# Mutating a minibinder against a DJ-1/PfpI family protein

The target was a DJ-1/PfpI family protein from Spirochaetota.

Target sequence: MKKAIIILAPLFEEIEAITPIDLLRRAEIDLTVASIYETEVKSARNLKIIADTRLAEVKQDIFDIVIIPGGKGAWTIAEDSFACKFILEHNKNSKIIAAICAAPAIVLGKSCKILDGKHFTCFTGLENEVPAGIYTGKKVEIDGNIITGSAPSAAFAFSLAIIDKVLGTEKANQIKKSTLYDQL

Starting binder: NEEDLSEEEMEEIEKELDRLFDKFMASLSGSEESKELLKEIERLIRKLARGYQNRAKRRREQQ

Modelled complex:
Amino acid sequence: MKKAIIILAPLFEEIEAITPIDLLRRAEIDLTVASIYETEVKSARNLKIIADTRLAEVKQDIFDIVIIPGGKGAWTIAEDSFACKFILEHNKNSKIIAAICAAPAIVLGKSCKILDGKHFTCFTGLENEVPAGIYTGKKVEIDGNIITGSAPSAAFAFSLAIIDKVLGTEKANQIKKSTLYDQL
Amino acid sequence: NEEDLSEEEMEEIEKELDRLFDKFMASLSGSEESKELLKEIERLIRKLARGYQNRAKRRREQQ
């Protein structure tokens, strides 16, 4: 079974966090919700989530997929040296690193510096913080082990791209069908 | 000092961040206004993150 972790910080974007949690669990991926600080974490629009664990408590665990949502929480993750080291260790081992909205630019590019020469997308305007990366502006971008999404509206496609990359196109299509993704 | 941020103060910073982020979204990408707004957002985020860290530490130590 593939293992995933999503890292939540206070003021995380709930569309970008809940969508991959929901879709990856539908795909039978073993997903851990980790908070950077307290297990009770407040979203950007004042929803309270009880995380499964604190990030510090799983520092020695190896995940196949690391997911970083956007929102103002992305800046908190970017400022945290432990979170950056965790992302860098997984990237060094060619694990899937998936980030959406602010997180590709602020966390992966600016803080962790893993986007040099990589194709990526992010929330419009933040690409200026990552001059060494190749900003495409697509809704979803894939370059090797790095998957990026642009905004809350990309969260569904972003999650499907993760599933496709890790479990294959047949599983991703099953999730599209069961969620009526293509009927609009 | 590191213990000075109350829950009320953290809430006020969160509201100011909402206002600054709205302005950042409305600004021209790459403009001087956009860059200045991002600097202020980052300054307030650092302050707020310290508050969250200190609160989390206190709550763990109180139990």

Nobody measured binding here; every structure and outcome was computed.

## Helix 1 and the loop

The first design was Glu14Asn + Leu17Lys + Ser29Asn. Binder Glu14 had contacted the target's Leu11 and Lys42, Leu17 its Lys72, and Ser29 its Asn128. The binder was predicted to bind far less tightly. No reliable pose emerged, but losing Glu14's salt bridge while placing a lysine near target Lys72 could have hurt.

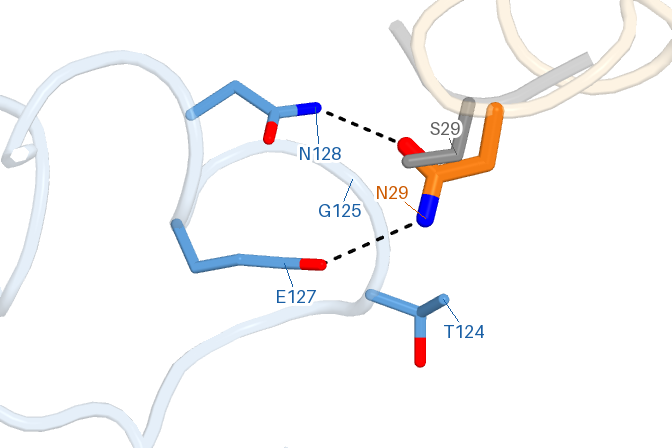
Ser29Asn near target Gly125 and Asn128, with the old side chain gray, the new orange and target residues blue. Only one of the repeated predictions is pictured each time, with dashes for its possible hydrogen bonds; some don't hold up in repeat predictions, and the text doesn't count them.

Phe21Met + Ser29Gly + Arg60Gln changed binder residues lying, respectively, against the target's Lys72 and Trp75, its Asn128, and its like-charged Arg54. This design matched the start in predicted affinity. Met21 kept both partners, Gly29 lost the hydrogen bond, and Gln60 rested against Arg54, so small losses and gains may have cancelled.

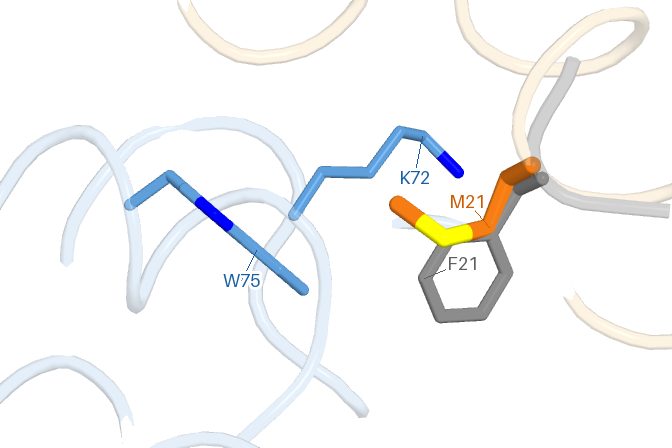
Phe21Met beside target Lys72 and Trp75.

Leu17Ile + Phe21His replaced two residues covering target Lys72, the second also reaching Trp75. Predicted binding was inferior to the start's. Ile17 only grazed Lys72 and the more polar His21 lost Trp75, suggesting that this patch needed hydrophobic cover.

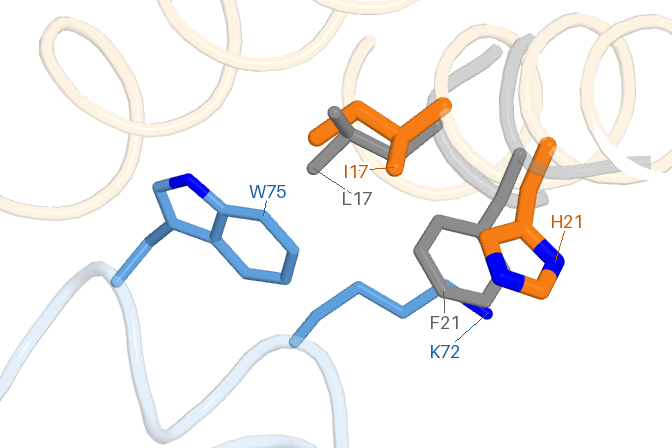
Leu17Ile and Phe21His near target Lys72 and Trp75.

## Around target Trp75 and Glu38

In Phe24Met + Ile45Trp + Gln53Ser, the old residues had touched the target's Leu126, Trp75 and Tyr37, respectively. The variant lost heavily on predicted affinity. Met24 left Leu126, Ser53 lost the hydrogen bond to Tyr37, and Trp45 spread onto target Lys72. Either lost contact, or crowding by the indole, could have been responsible.

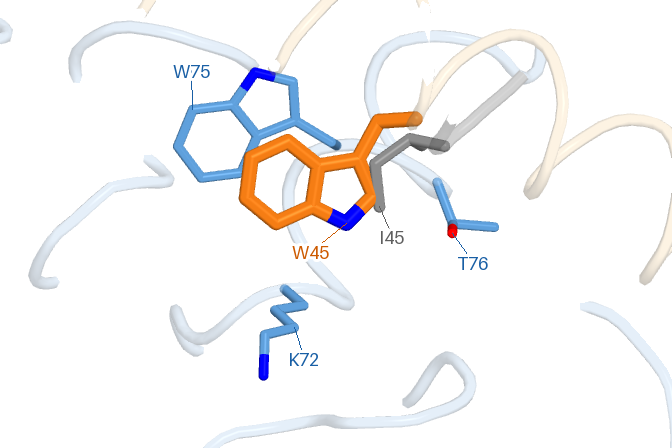
Ile45Trp with target Lys72, Trp75 and Thr76.

Next came Phe24Leu + Leu38Gln + Glu42Lys. Binder Phe24 had covered target Leu126, Leu38 had touched the target's Trp75 and Glu129, and Glu42 had paired with its Lys110. Modelled binding weakened. Leu24 lost its contact, Gln38 traded packing for a hydrogen bond to Glu129, and Lys42 turned to target Glu79. Reduced hydrophobic contact was a plausible cause.

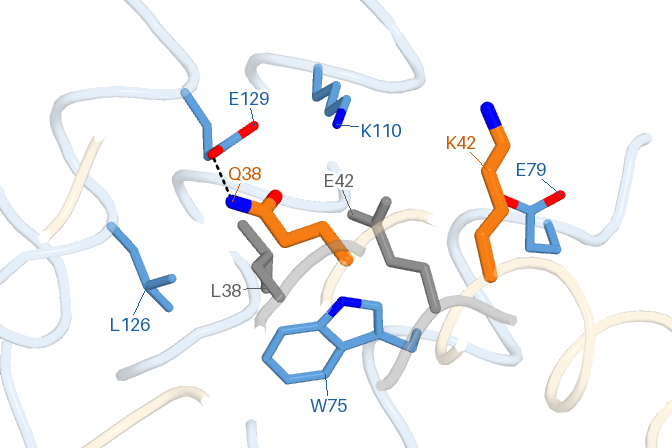
Leu38Gln and Glu42Lys near target Trp75, Glu79, Lys110 and Glu129.

Glu42Asp + Arg59Lys altered the binder's salt bridges to target Lys110 and Glu38. With both in place, it was predicted to match the start. Lys59 kept its bridge, while the shorter Asp42 made no lasting contact, so the Lys110 bridge seemed dispensable.

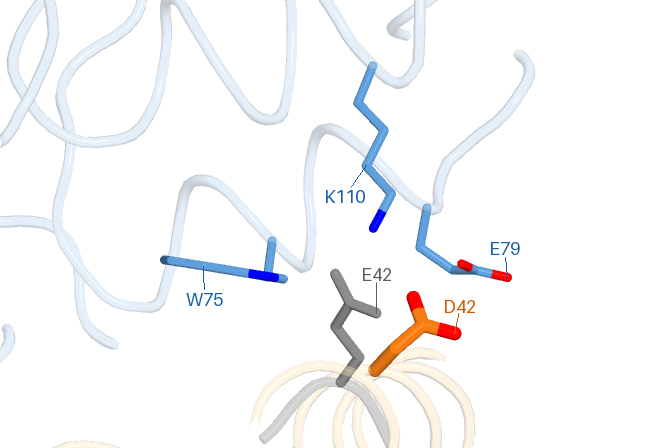
Glu42Asp near target Trp75, Glu79 and Lys110.

Gly30Gln + Arg59His changed a loop glycine that brushed target Asn128 and the arginine paired with target Glu38. Predicted binding was far inferior to the start's. His59 offered only a hydrogen bond, Gln30 made no stable contact, and binder Ser29 lost Asn128. Losing the positive charge or the glycine's flexibility might explain it.

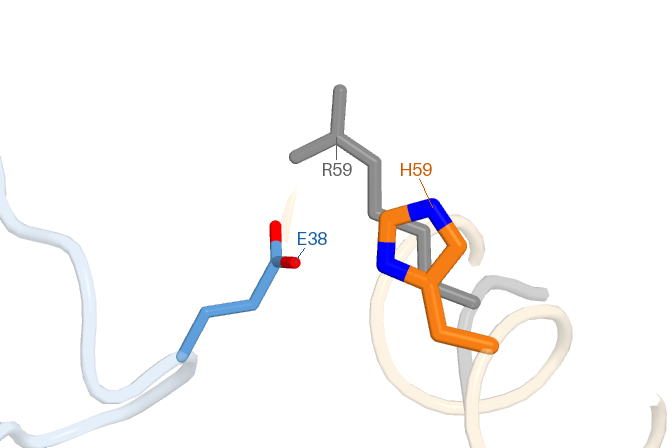
Arg59His beside target Glu38.

## Along helix 2

In Leu38Met + Ala49Val, the leucine had lain against the target's Trp75 and Glu129, while the alanine scarcely reached its Tyr37 and Thr76. The variant won on predicted affinity and became the best design so far. Met38 kept the same partners, Val49 packed against target Thr76 and Glu79, and binder Gln53 gained a hydrogen bond to target Asp80. Valine may have filled a gap, though neither mutation was tested alone.

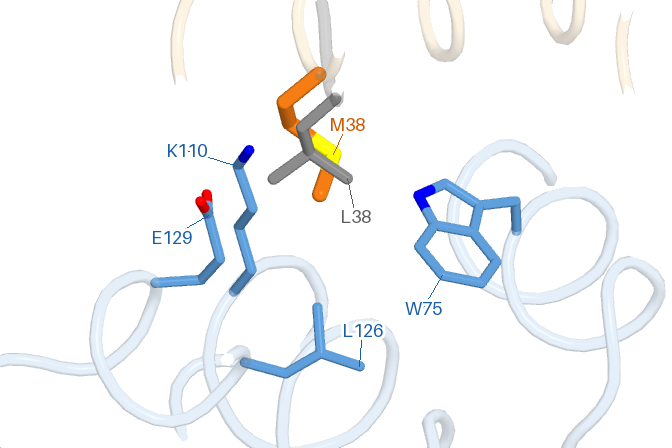
Leu38Met among target Trp75, Lys110, Leu126 and Glu129.

Building on that, Arg46Lys + Tyr52Trp replaced residues resting on the target's Glu79 and on its Pro10 and Tyr37, respectively. The binder was predicted to bind much less tightly. Lys46 kept Glu79 and Trp52 added target Leu11, but binder Ile41 lost target Trp75 and Gln53 lost Asp80. The larger ring may have displaced the helix.

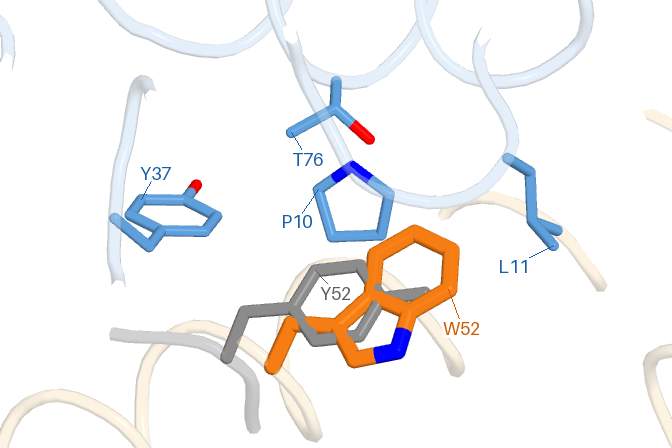
Tyr52Trp with target Pro10, Leu11, Tyr37 and Thr76.

Glu14Met + Met38Phe removed the glutamate paired with target Lys42 and the methionine on target Trp75 and Glu129. In the model, this badly underperformed the best design so far. Met14 kept only target Leu11, Phe38 left Trp75 for target Ile106 and Lys110, and binder Gln53 lost both hydrogen bonds. The missing charge or the rigid ring could have been the cause.

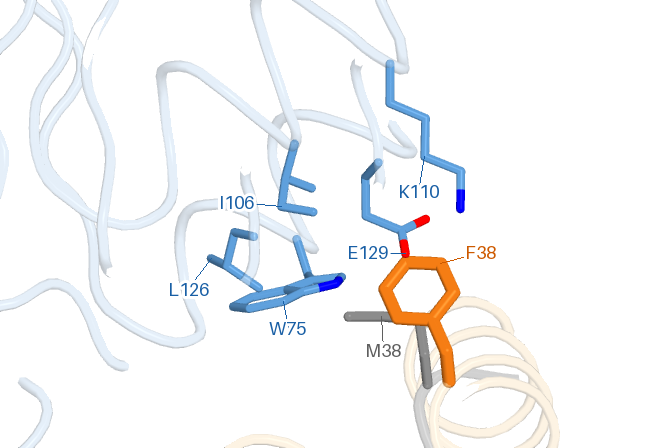
Met38Phe among target Trp75, Ile106, Lys110 and Glu129.

Ser34Ala + Met38Ile changed that same methionine and a serine with no regular target contact. Predicted binding was on par with the best design so far, which kept Met38. Ala34 stayed clear and Ile38 held only target Glu129, suggesting that this position need not touch Trp75.

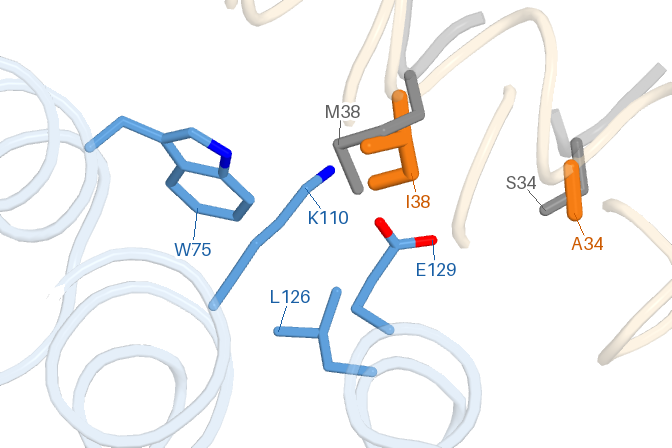
Met38Ile and Ser34Ala, with target Trp75, Lys110, Leu126 and Glu129.

## The patch at target Tyr37, Glu38 and Asp80

In Leu17Asp + Arg55His + Arg60Trp, the leucine had been grazing target Lys72, Arg55 had paired with target Glu38, and Arg60 had sat near target Arg54. The variant lost by a wide margin on predicted affinity. Asp17 and Trp60 packed against Lys72 and Arg54, but His55 hardly reached Glu38. As with His59, a lost salt bridge there was a likely contributor.

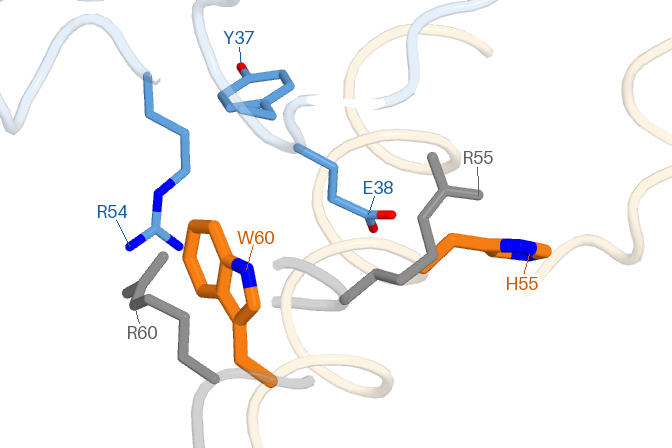
Arg55His and Arg60Trp near target Tyr37, Glu38 and Arg54.

Leu20Val + Phe21Tyr + Gln53Lys changed a leucine without lasting target contact, the ring on target Lys72 and Trp75, and the glutamine hydrogen-bonded to target Tyr37 and Asp80. The binder was predicted to bind more tightly, and all three mutations were carried forward. Val20 stayed clear, Tyr21 kept both partners, and binder Ser29 gained a hydrogen bond to target Gly125's backbone. Lys53 lay along Tyr37 and formed a salt bridge with Asp80, a plausible but unisolated source of the gain.

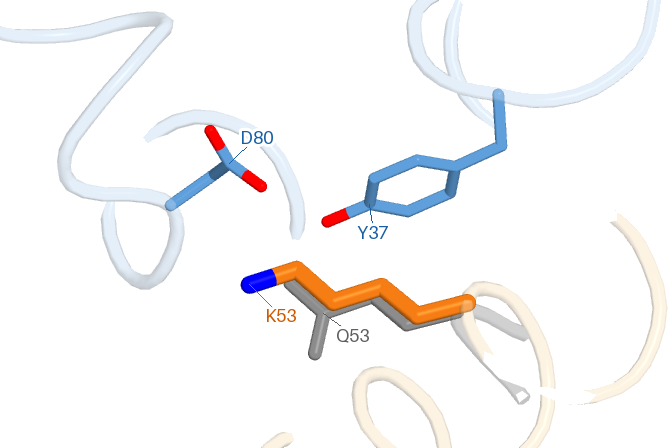
Gln53Lys beside target Tyr37 and Asp80.

Val49Ala + Lys53Asn shortened the valine on target Thr76 and Glu79 and the lysine paired with target Asp80. It underperformed the best design so far in predicted binding. Ala49 made only glancing contact and Asn53 kept just target Tyr37, consistent with the packing, the salt bridge or both mattering.

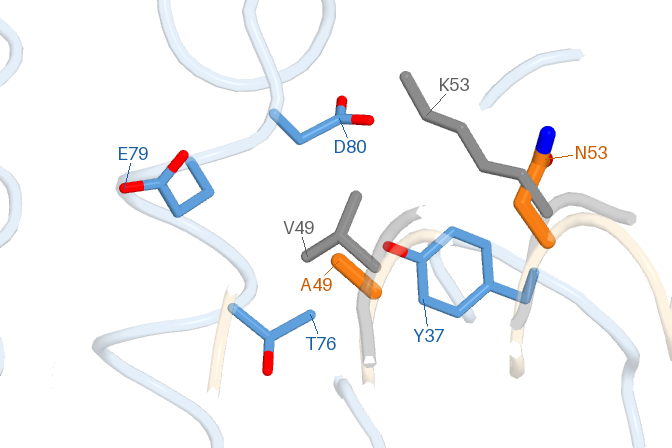
Val49Ala and Lys53Asn with target Tyr37, Thr76, Glu79 and Asp80.

## The two helices over target Trp75 and Leu126

In Phe24Trp + Ile45Ala, the phenylalanine had covered target Leu126, and the isoleucine target Trp75 and Glu79. Predicted binding was on par with the best design so far. Trp24 kept Leu126 and added target Gly125, while Ala45 still touched Trp75. Unlike methionine or leucine, another aromatic apparently had the shape to hold Leu126.

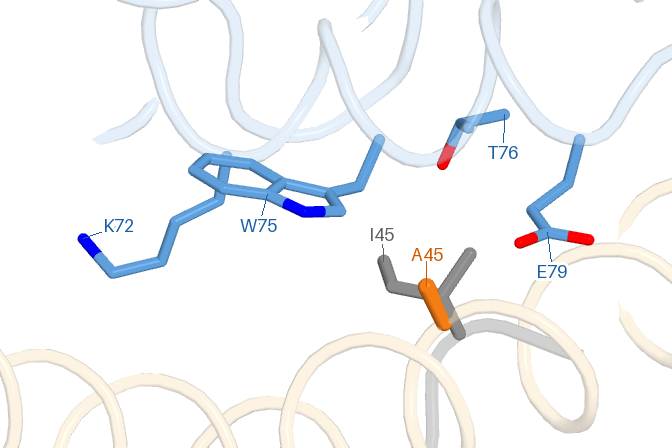
Ile45Ala near target Lys72, Trp75, Thr76 and Glu79.

Ile41Phe + Arg46His + Tyr52Leu replaced residues on the target's Trp75, its Glu79, and its Pro10 and Tyr37, respectively. The variant lost on predicted affinity. Phe41 kept Trp75 and His46 hydrogen-bonded to Glu79, but Leu52 lost Tyr37. Binder Tyr21 and Phe24 also left their usual partners, suggesting that the whole binder had shifted.

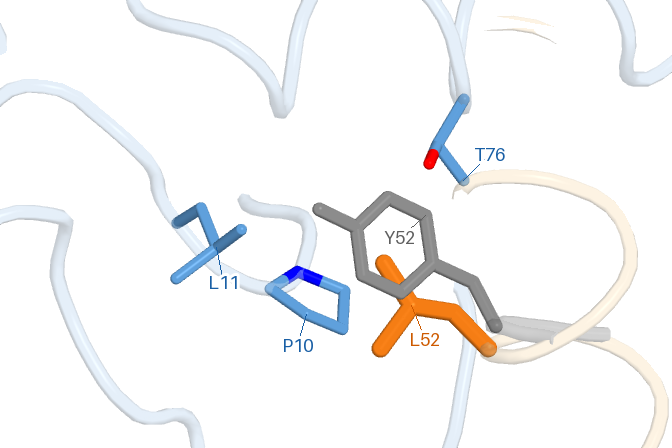
Tyr52Leu near target Pro10, Leu11 and Thr76, with the old binder laid onto the new pose.

Met38Ile + Ile45Ala + Lys47Ile changed two residues touching target Trp75 and a lysine with no stable contact. The binder was predicted to bind about as tightly, and the best design so far stood. Ile38 touched target Leu126 and Glu129, Ala45 kept Trp75, and Ile47 stayed clear. Positions 38 and 45 again seemed tolerant, even though binder Ser29 lost its hydrogen bonds.

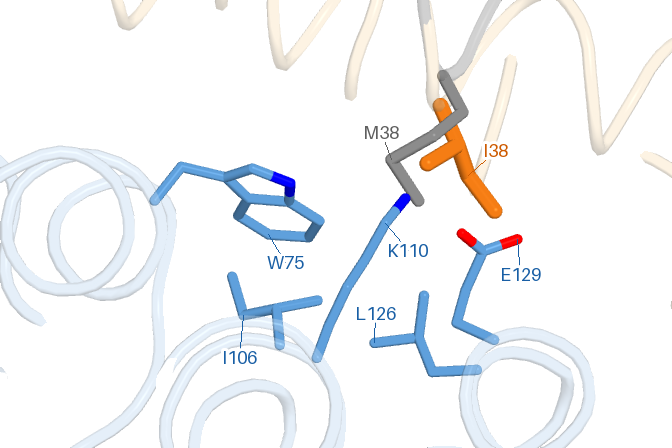
Met38Ile among target Trp75, Ile106, Lys110, Leu126 and Glu129.

## What the target wants from a binder

The best design overall carried Leu20Val + Phe21Tyr + Leu38Met + Ala49Val + Gln53Lys and was predicted to bind far better than the start.

Final binder: NEEDLSEEEMEEIEKELDRVYDKFMASLSGSEESKELMKEIERLIRKLVRGYKNRAKRRREQQ

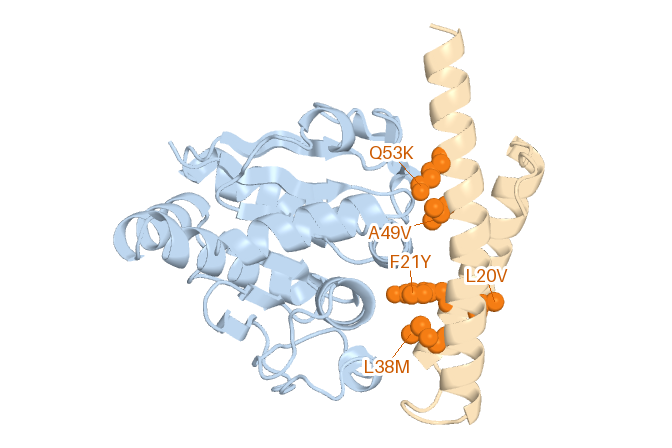
The final complex, with the target pale blue, the binder pale orange and mutated side chains as orange spheres.

Since mutations always came in groups, single-position advice remains an inference. The predictions favored hydrophobic cover over the target's Lys72, Trp75 and Leu126: tyrosine, phenylalanine or methionine at binder position 21, an aromatic at 24, and methionine or isoleucine at 38. Along helix 2, they favored Val49 against target Thr76 and Glu79, and Tyr52 against target Pro10 and Tyr37. The target's acids suited positive partners, with binder Lys53 at Asp80, and Arg55 plus arginine or lysine at 59 at Glu38. Aspartate at binder position 42 and alanine at 45 were tolerated.

The predictions argued against histidine at binder positions 21, 55 or 59, short polar residues at 53, and large rings at 38 or 45. They also disfavored every design that replaced Glu14, Leu17, Arg46 or Tyr52.